A helical minibinder against ribosomal silencing factor RsfS

This site on ribosomal silencing factor RsfS asks a binder to cover greasy side chains while accommodating the charges beside them. The target's W108 and L110 lie on strands, and its F128, Y129, L134 and W135 on helices. Around them are the acidic E101, D105, E107, D112 and D130, the basic R104, and a loop from S59 to V64 with backbone groups available for hydrogen bonding. All structures and binding outcomes here are computer predictions, not measurements.

Target sequence: MSNCQENIPSMNLEPSPSASNSHDLKIKTANKDVQACLKVVHEALTDVKAKDILELDVSTISNVADAIVIASGTSTRHVKALADNVADEARKAGFRPIGVEGERDAEWILIDLGFVVVHVMLPTARKFYDLESLWRAPESVA

Starting binder sequence: SEEEEIKKIAKEILKPFKEALKLLIIANKIVSNSDLPEDVKKELLKIIADQLKIKIDEMQSIIDANPKYKKYFGIFKYLMKKQERVVEKAIESR

The predicted pose of the binder on its target:
Amino acid sequence: MSNCQENIPSMNLEPSPSASNSHDLKIKTANKDVQACLKVVHEALTDVKAKDILELDVSTISNVADAIVIASGTSTRHVKALADNVADEARKAGFRPIGVEGERDAEWILIDLGFVVVHVMLPTARKFYDLESLWRAPESVA
Amino acid sequence: SEEEEIKKIAKEILKPFKEALKLLIIANKIVSNSDLPEDVKKELLKIIADQLKIKIDEMQSIIDANPKYKKYFGIFKYLMKKQERVVEKAIESR
Repeated sequence: MSNCQENIPSMNLEPSPSASNSHDLKIKTANKDVQACLKVVHEALTDVKAKDILELDVSTISNVADAIVIASGTSTRHVKALADNVADEARKAGFRPIGVEGERDAEWILIDLGFVVVHVMLPTARKFYDLESLWRAPESVA
Repeated sequence: SEEEEIKKIAKEILKPFKEALKLLIIANKIVSNSDLPEDVKKELLKIIADQLKIKIDEMQSIIDANPKYKKYFGIFKYLMKKQERVVEKAIESR
């Protein structure tokens, strides 16, 4: 069995040092489960042709997860298909979803995988809620 | 219209939600500060927790006042609960 997380659950991580920080999610402690989960999520999203996939390392600023993934679907049916595939592939890889919200209307679906929270949204919902500005940088808040 | 009303309510929810996120950012900075004694961190985190509870209660009050549209705000309720747990765990580990 893994030796469990000895680190503080969602705080104390180093800032991302990567020069191209908008592209890469970089977690200094490199929790292997987080990185494996992000890979599964990314592949699940690309396999169903998600648009505008954004991965954010929020371990230094967010208290709900170590990473947030935001992606767009072109219709409510596409959003649902993306979310279903993320949940299915995550479960197959050993990252059972611990929460799913928003499936009824499918304009915005949240899949909570623990260390990773995935948001699949219509572009209109994504623009309206503007979650990205909340986690990207406080000084850039509009 | 229902859509306009839902968006109006969502904007009201977003205000305390964004403020709660700012408080969590401050909490994370407190936790990560290697120069602070642990008992000082604990006291500062308790102050943050009190302010966070006010924002969470404000957001929950808006949702409760609009029970017809409760199902549209499940994501916010979910995230609020996670936020509470994170701060509680940070205090307990001190």

The binder meets the target with its first and third helices. Each design is made from, and compared with, the working design, meaning the best one so far. Substitutions always refer to the binder.

K7I, in helix 1, is predicted to destabilize the complex. Lysine and isoleucine both rest against the target's F128, so the contacts do not explain the loss. Lysine's charge or longer reach may matter. The starting binder remains the working design.

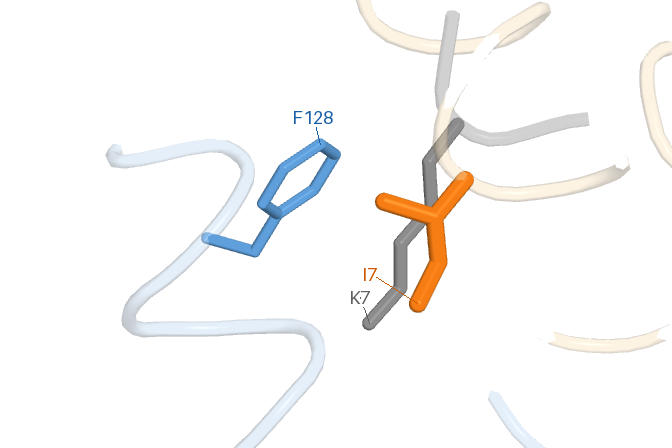
K7I beside the target's F128, with the old side chain in gray, the new one in orange and target residues in blue. These views use one predicted model apiece and draw its polar contacts as dashes; only those that persist from model to model count as bonds in the text.

With M59I/A90S, the binder is more likely to bind, by the model. Position 59, in helix 2, stays off the target with either side chain. In helix 3, S90 grazes the target's N63, where alanine had no lasting contact, and the binder's L24 now meets the target's V64. A closer fit along this loop may help, though neither substitution can be credited alone. Both enter the working design.

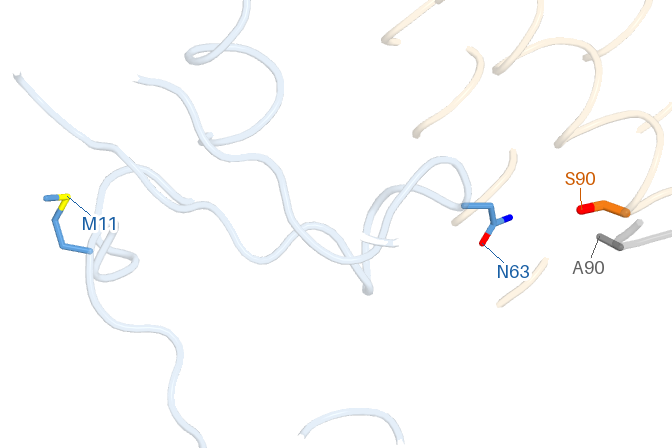
A90S with the target's M11 and N63.

D39E leaves predicted binding about the same. This helix 2 position makes no sustained contact with the target before or after, and the longer side chain keeps the same charge. D39 is retained.

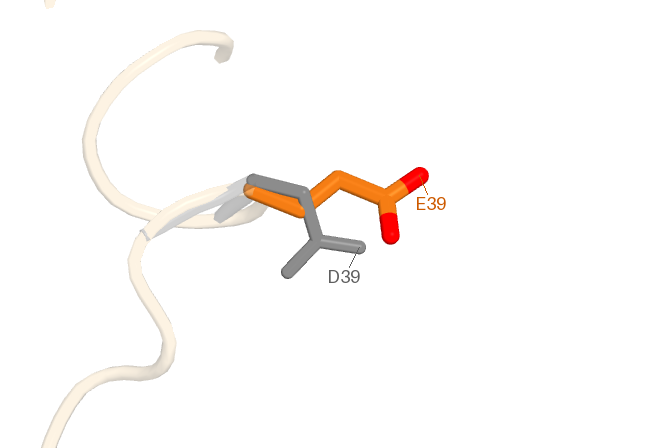
D39E, with no target residue near enough to draw.

N28V, in helix 1, is predicted to stabilize the complex. Asparagine hydrogen bonds to the backbone of the target's T60 and touches I61, whereas valine lies against N63. The binder repositions, and its K18 gains a salt bridge to the target's D130 and hydrogen bonds to the D130 backbone and S133. These plausibly outweigh the contacts given up, including those of the binder's A10 and L24. V28 is carried forward.

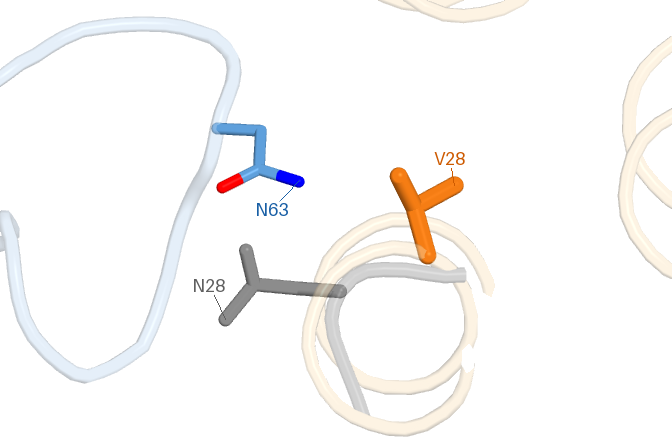
N28V with the target's N63, the old binder superimposed on the new pose.

K55H makes the binder less likely to bind, by the model. Neither residue at this helix 2 position engages the target, yet the binder's K29 loses its contacts with the target's S62 and N63, and its Y72 leaves F128. The effect appears indirect, and K55 stays.

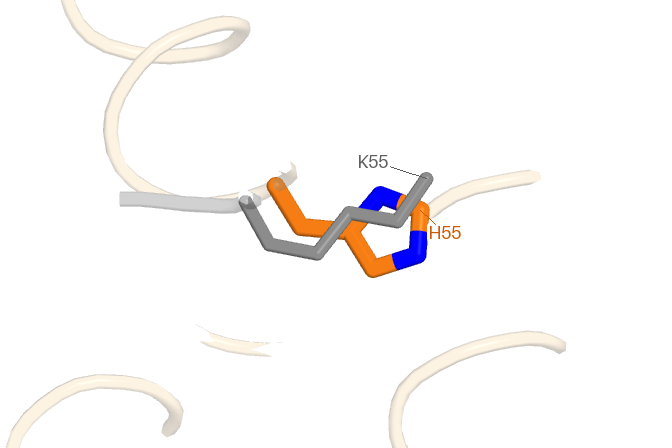
K55H, with no target residue within drawing range.

The helix 1 pair K7Y/L14R is predicted to destabilize the complex greatly. Tyrosine keeps lysine's contact with the target's F128. Arginine abandons leucine's contact with the target's Y129, instead touching F128 and hydrogen bonding to its backbone. The binder settles differently, and its K18 loses hydrogen bonds to Y129, D130 and S133. A charge may be unwelcome at position 14, but the substitutions are not separated here, and neither is kept.

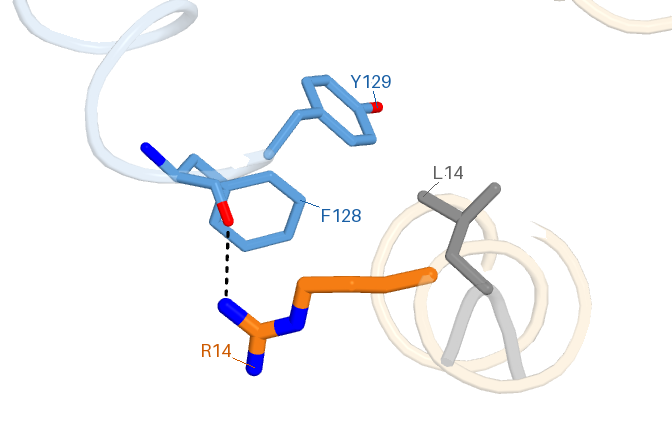
L14R with the target's F128 and Y129.

By the model, K18W/V86H is much less likely to bind. In helix 1, tryptophan trades lysine's salt bridge and hydrogen bonds around the target's D130 for nonpolar contact with W108, L131 and L134. In helix 3, histidine keeps valine's contact with the target's N63, bonds to its backbone and reaches V64. The added contacts may not repay the lost polar network, though either substitution could be responsible. The working design is unchanged.

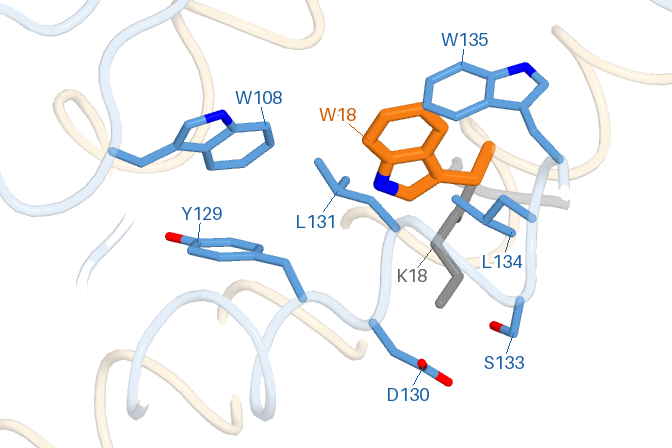
K18W among the target's W108, Y129, D130, L131, S133, L134 and W135.

A large predicted destabilization follows K29T/L79W. Lysine in helix 1 runs along the target's loop, hydrogen bonding to the S59 backbone and N63, while the shorter threonine loses hold of it. In helix 3, tryptophan extends leucine's contact with the target's L110 to H119, L131 and W135. The binder moves, and its K18 loses the D130 salt bridge. Lost reach and added bulk could each contribute, and both substitutions are dropped.

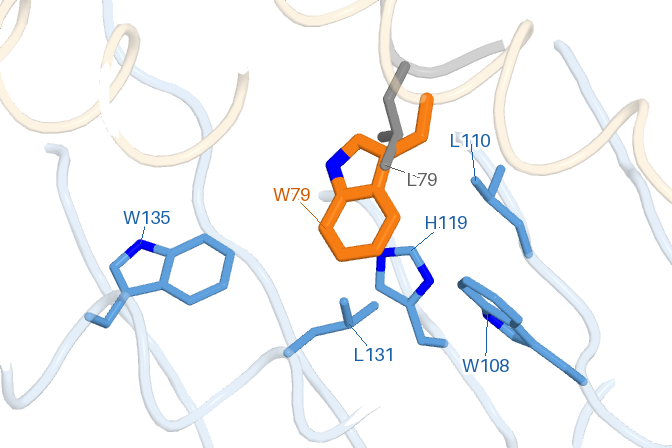
L79W with the target's W108, L110, H119, L131 and W135.

K71R, in helix 3, leaves the binder far less likely to bind, by the model. Lysine lies against the target's D105 and forms a salt bridge with E107, whereas arginine pairs with D105 itself. Farther away, the binder's I25 leaves the target's W135, and its K29 leaves S62 and N63. Charge alone seems insufficient here, perhaps because the choice of acidic partner affects how the binder sits. K71 is kept.

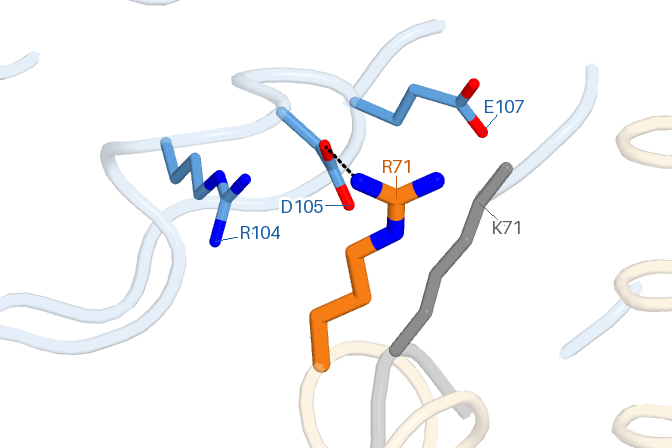
K71R near the target's R104, D105 and E107.

L21I/K22N, in helix 1, is predicted to destabilize the complex severely. Leucine and lysine both lie against the target's L134, and the lysine also hydrogen bonds to the backbone of S133 and R136. Isoleucine, which branches closer to the main chain, makes no lasting contact, and the short asparagine only brushes L134. Reach probably matters, although the loss cannot be divided between the two. Neither is adopted.

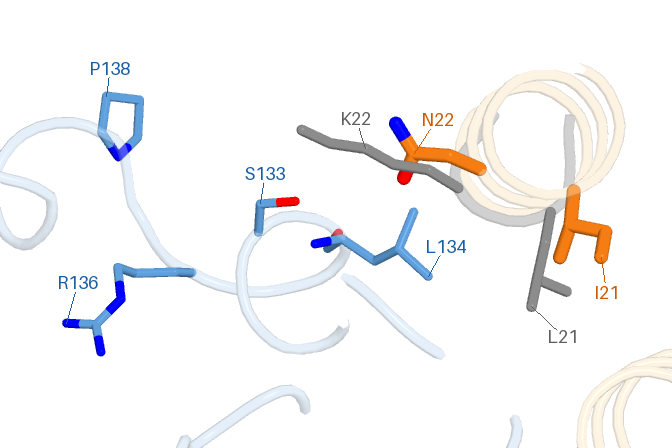
L21I/K22N with the target's S133, L134, R136 and P138.

With K18Q, the binder is much less likely to bind, by the model. Glutamine preserves the hydrogen bond to the backbone of the target's Y129 but loses those to D130 and S133, along with the salt bridge. As with tryptophan earlier, a neutral side chain cannot pair with the charge on D130, which suggests that lysine's amino group anchors helix 1. K18 stays.

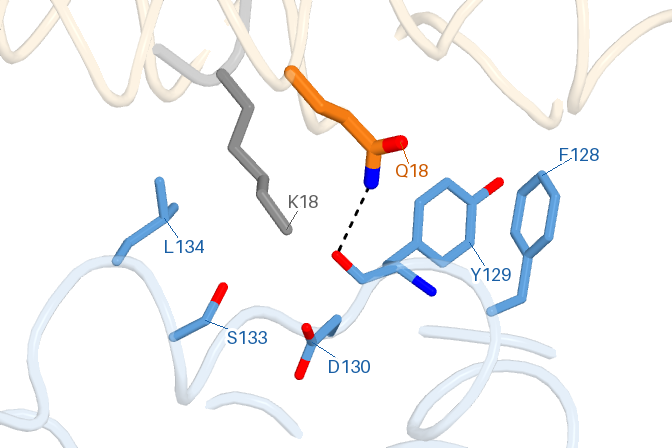
K18Q with the target's F128, Y129, D130, S133 and L134.

K7V is predicted to destabilize the complex. The short valine only skims the target's F128, on which lysine rests, and the binder's V28 and K29 lose contacts at the target's loop. Since isoleucine also fared worse while still touching F128, that contact is probably not all that lysine supplies. K7 is retained.

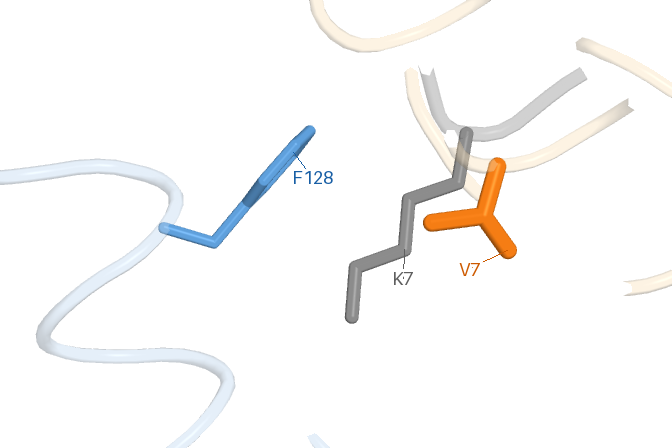
K7V beside the target's F128.

Y78T, in helix 3, makes binding far less likely, by the model. Tyrosine spreads over the target's G99, E101, L110 and D112 and hydrogen bonds to D112. Threonine touches only E101. It also has a hydroxyl, but apparently lacks the length to deliver it and the flat ring to cover the strands. The working design keeps Y78.

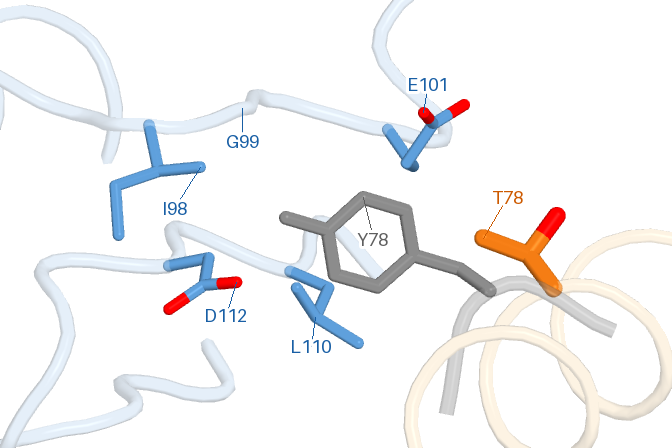
Y78T with the target's I98, G99, E101, L110 and D112.

For L14K, the predicted destabilization is large. Lysine replaces leucine's nonpolar contact on the target's Y129 with a hydrogen bond to that residue's backbone and a salt bridge to D130. The binder shifts, and its K18 loses its own bonds to the Y129 and D130 backbone. Like arginine earlier, a cation here seems to disturb K18 while giving up a useful hydrophobic contact. L14 stays.

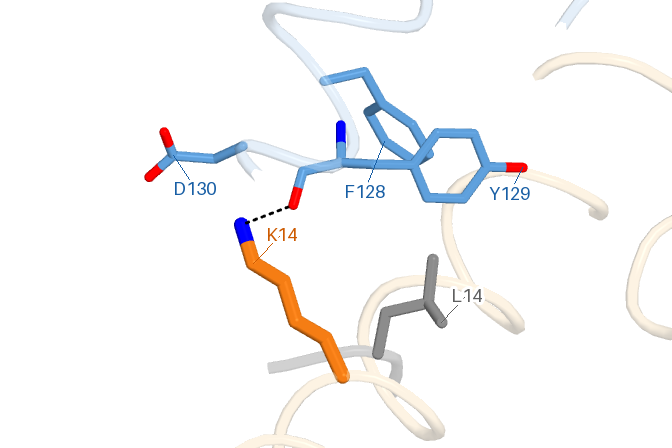
L14K with the target's F128, Y129 and D130.

K7L/Y78H is much less likely to bind, by the model. Leucine maintains the contact with the target's F128. Histidine still touches the target's L110 and hydrogen bonds to D112, but its smaller ring misses G99 and E101. Reduced coverage may be part of the cost, though other replacements at each position also fared worse alone. The pair is discarded.

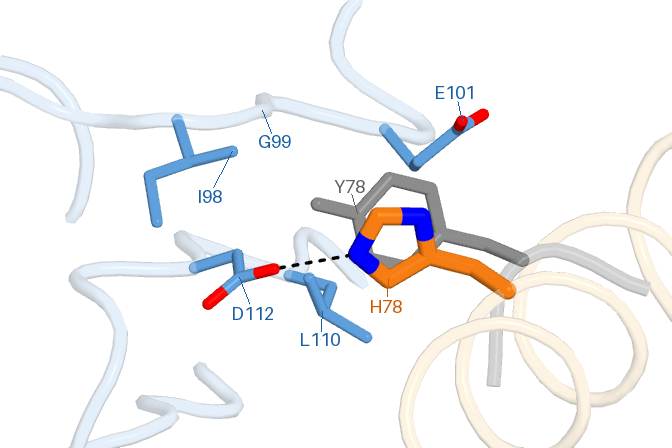
Y78H with the target's I98, G99, E101, L110 and D112.

Y78W is predicted to destabilize the complex strongly. Tryptophan touches and hydrogen bonds to the target's E101, giving up tyrosine's hold on G99, L110 and D112. The binder moves, and its K18 and K22 lose hydrogen bonds. With smaller and larger replacements all faring badly, tyrosine's particular shape and hydroxyl position appear to matter, and it is kept.

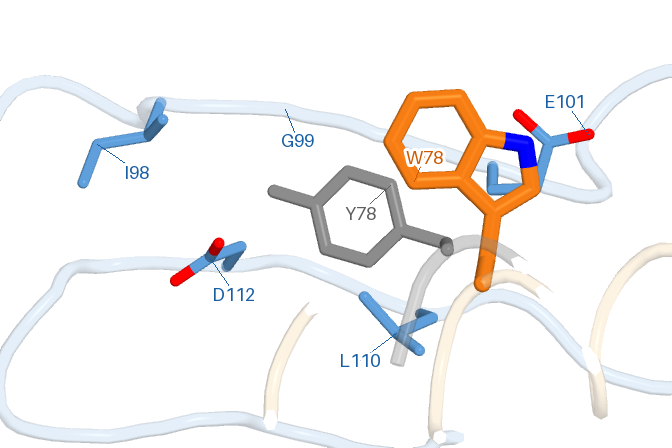
Y78W with the target's I98, G99, E101, L110 and D112.

K29R renders the binder far less likely to bind, by the model. Arginine only grazes the target's I61 and W135, forfeiting lysine's hydrogen bonds to S59 and N63. The binder's V28 and S32 also let go of N63. Neither arginine nor the earlier threonine reproduces lysine's fit, suggesting that this loop suits a long, slim side chain with a compact tip. K29 remains.

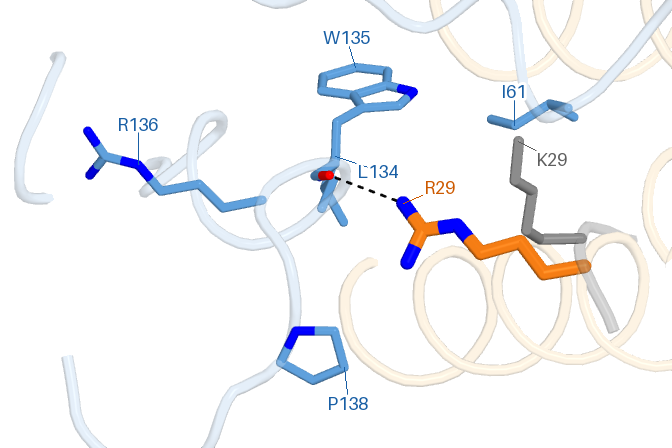
K29R with the target's I61, L134, W135, R136 and P138, the old binder overlaid on the new pose.

N33D, in helix 1, is predicted to stabilize the complex. Neither asparagine nor aspartate holds a contact with the target. The only new interaction brings the binder's K70 near the target's R104, a like-charge pairing that would ordinarily repel, so the contacts do not account for the gain. D33 joins the working design.

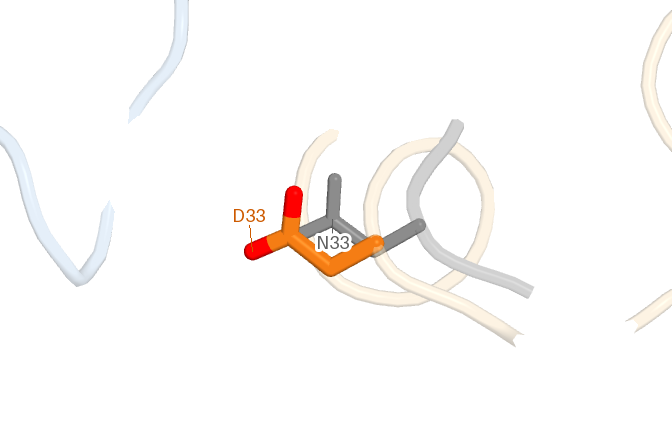
N33D, with no target residue close enough to show.

The best design overall therefore carries N28V/N33D/M59I/A90S. By the model it is far more likely to bind than the starting binder, and its interface is predicted with confidence.

Final binder sequence: SEEEEIKKIAKEILKPFKEALKLLIIAVKIVSDSDLPEDVKKELLKIIADQLKIKIDEIQSIIDANPKYKKYFGIFKYLMKKQERVVEKSIESR

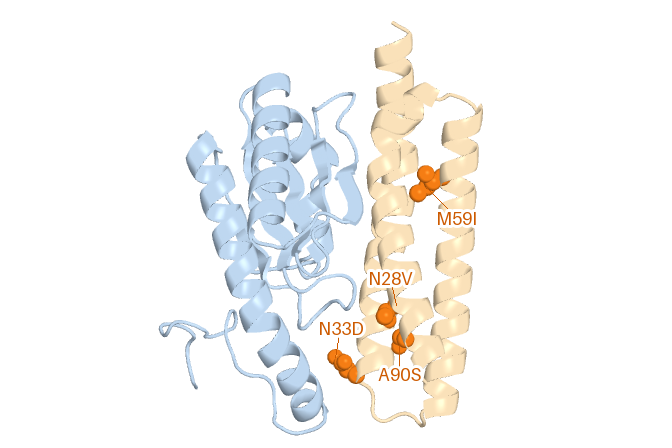
The whole final complex, with the target in pale blue, the binder in pale orange and side chains that differ from the start as orange spheres.

The predictions favor a binder that covers the target's hydrophobic residues and reaches the surrounding polar groups with lysines. On binder helix 1, they favor lysine at 7 beside the target's F128, leucine at 14 on Y129, and lysine at 18 to link D130, S133 and the nearby backbone. The binder's L21 and K22, tested only together, cover the target's L134. At the target's S59 to V64 loop, valine is preferred to asparagine at binder position 28, with lysine at 29.

On binder helix 3, the predictions favor lysine at 71, paired with the target's E107, and tyrosine at 78, spanning the strands and bonding to D112. The binder's I75, F76 and L79 cover the target's W108 and L110, and its K82 forms a salt bridge with D112, though none of these was varied alone.

The changes to avoid, on these predictions, are a positive charge at binder position 14, a neutral residue at 18, branched hydrophobic residues at 7, arginine at 29 or 71, and a smaller or bulkier replacement for Y78. This target appears to reward exact reach and placement more than similar charge or added bulk.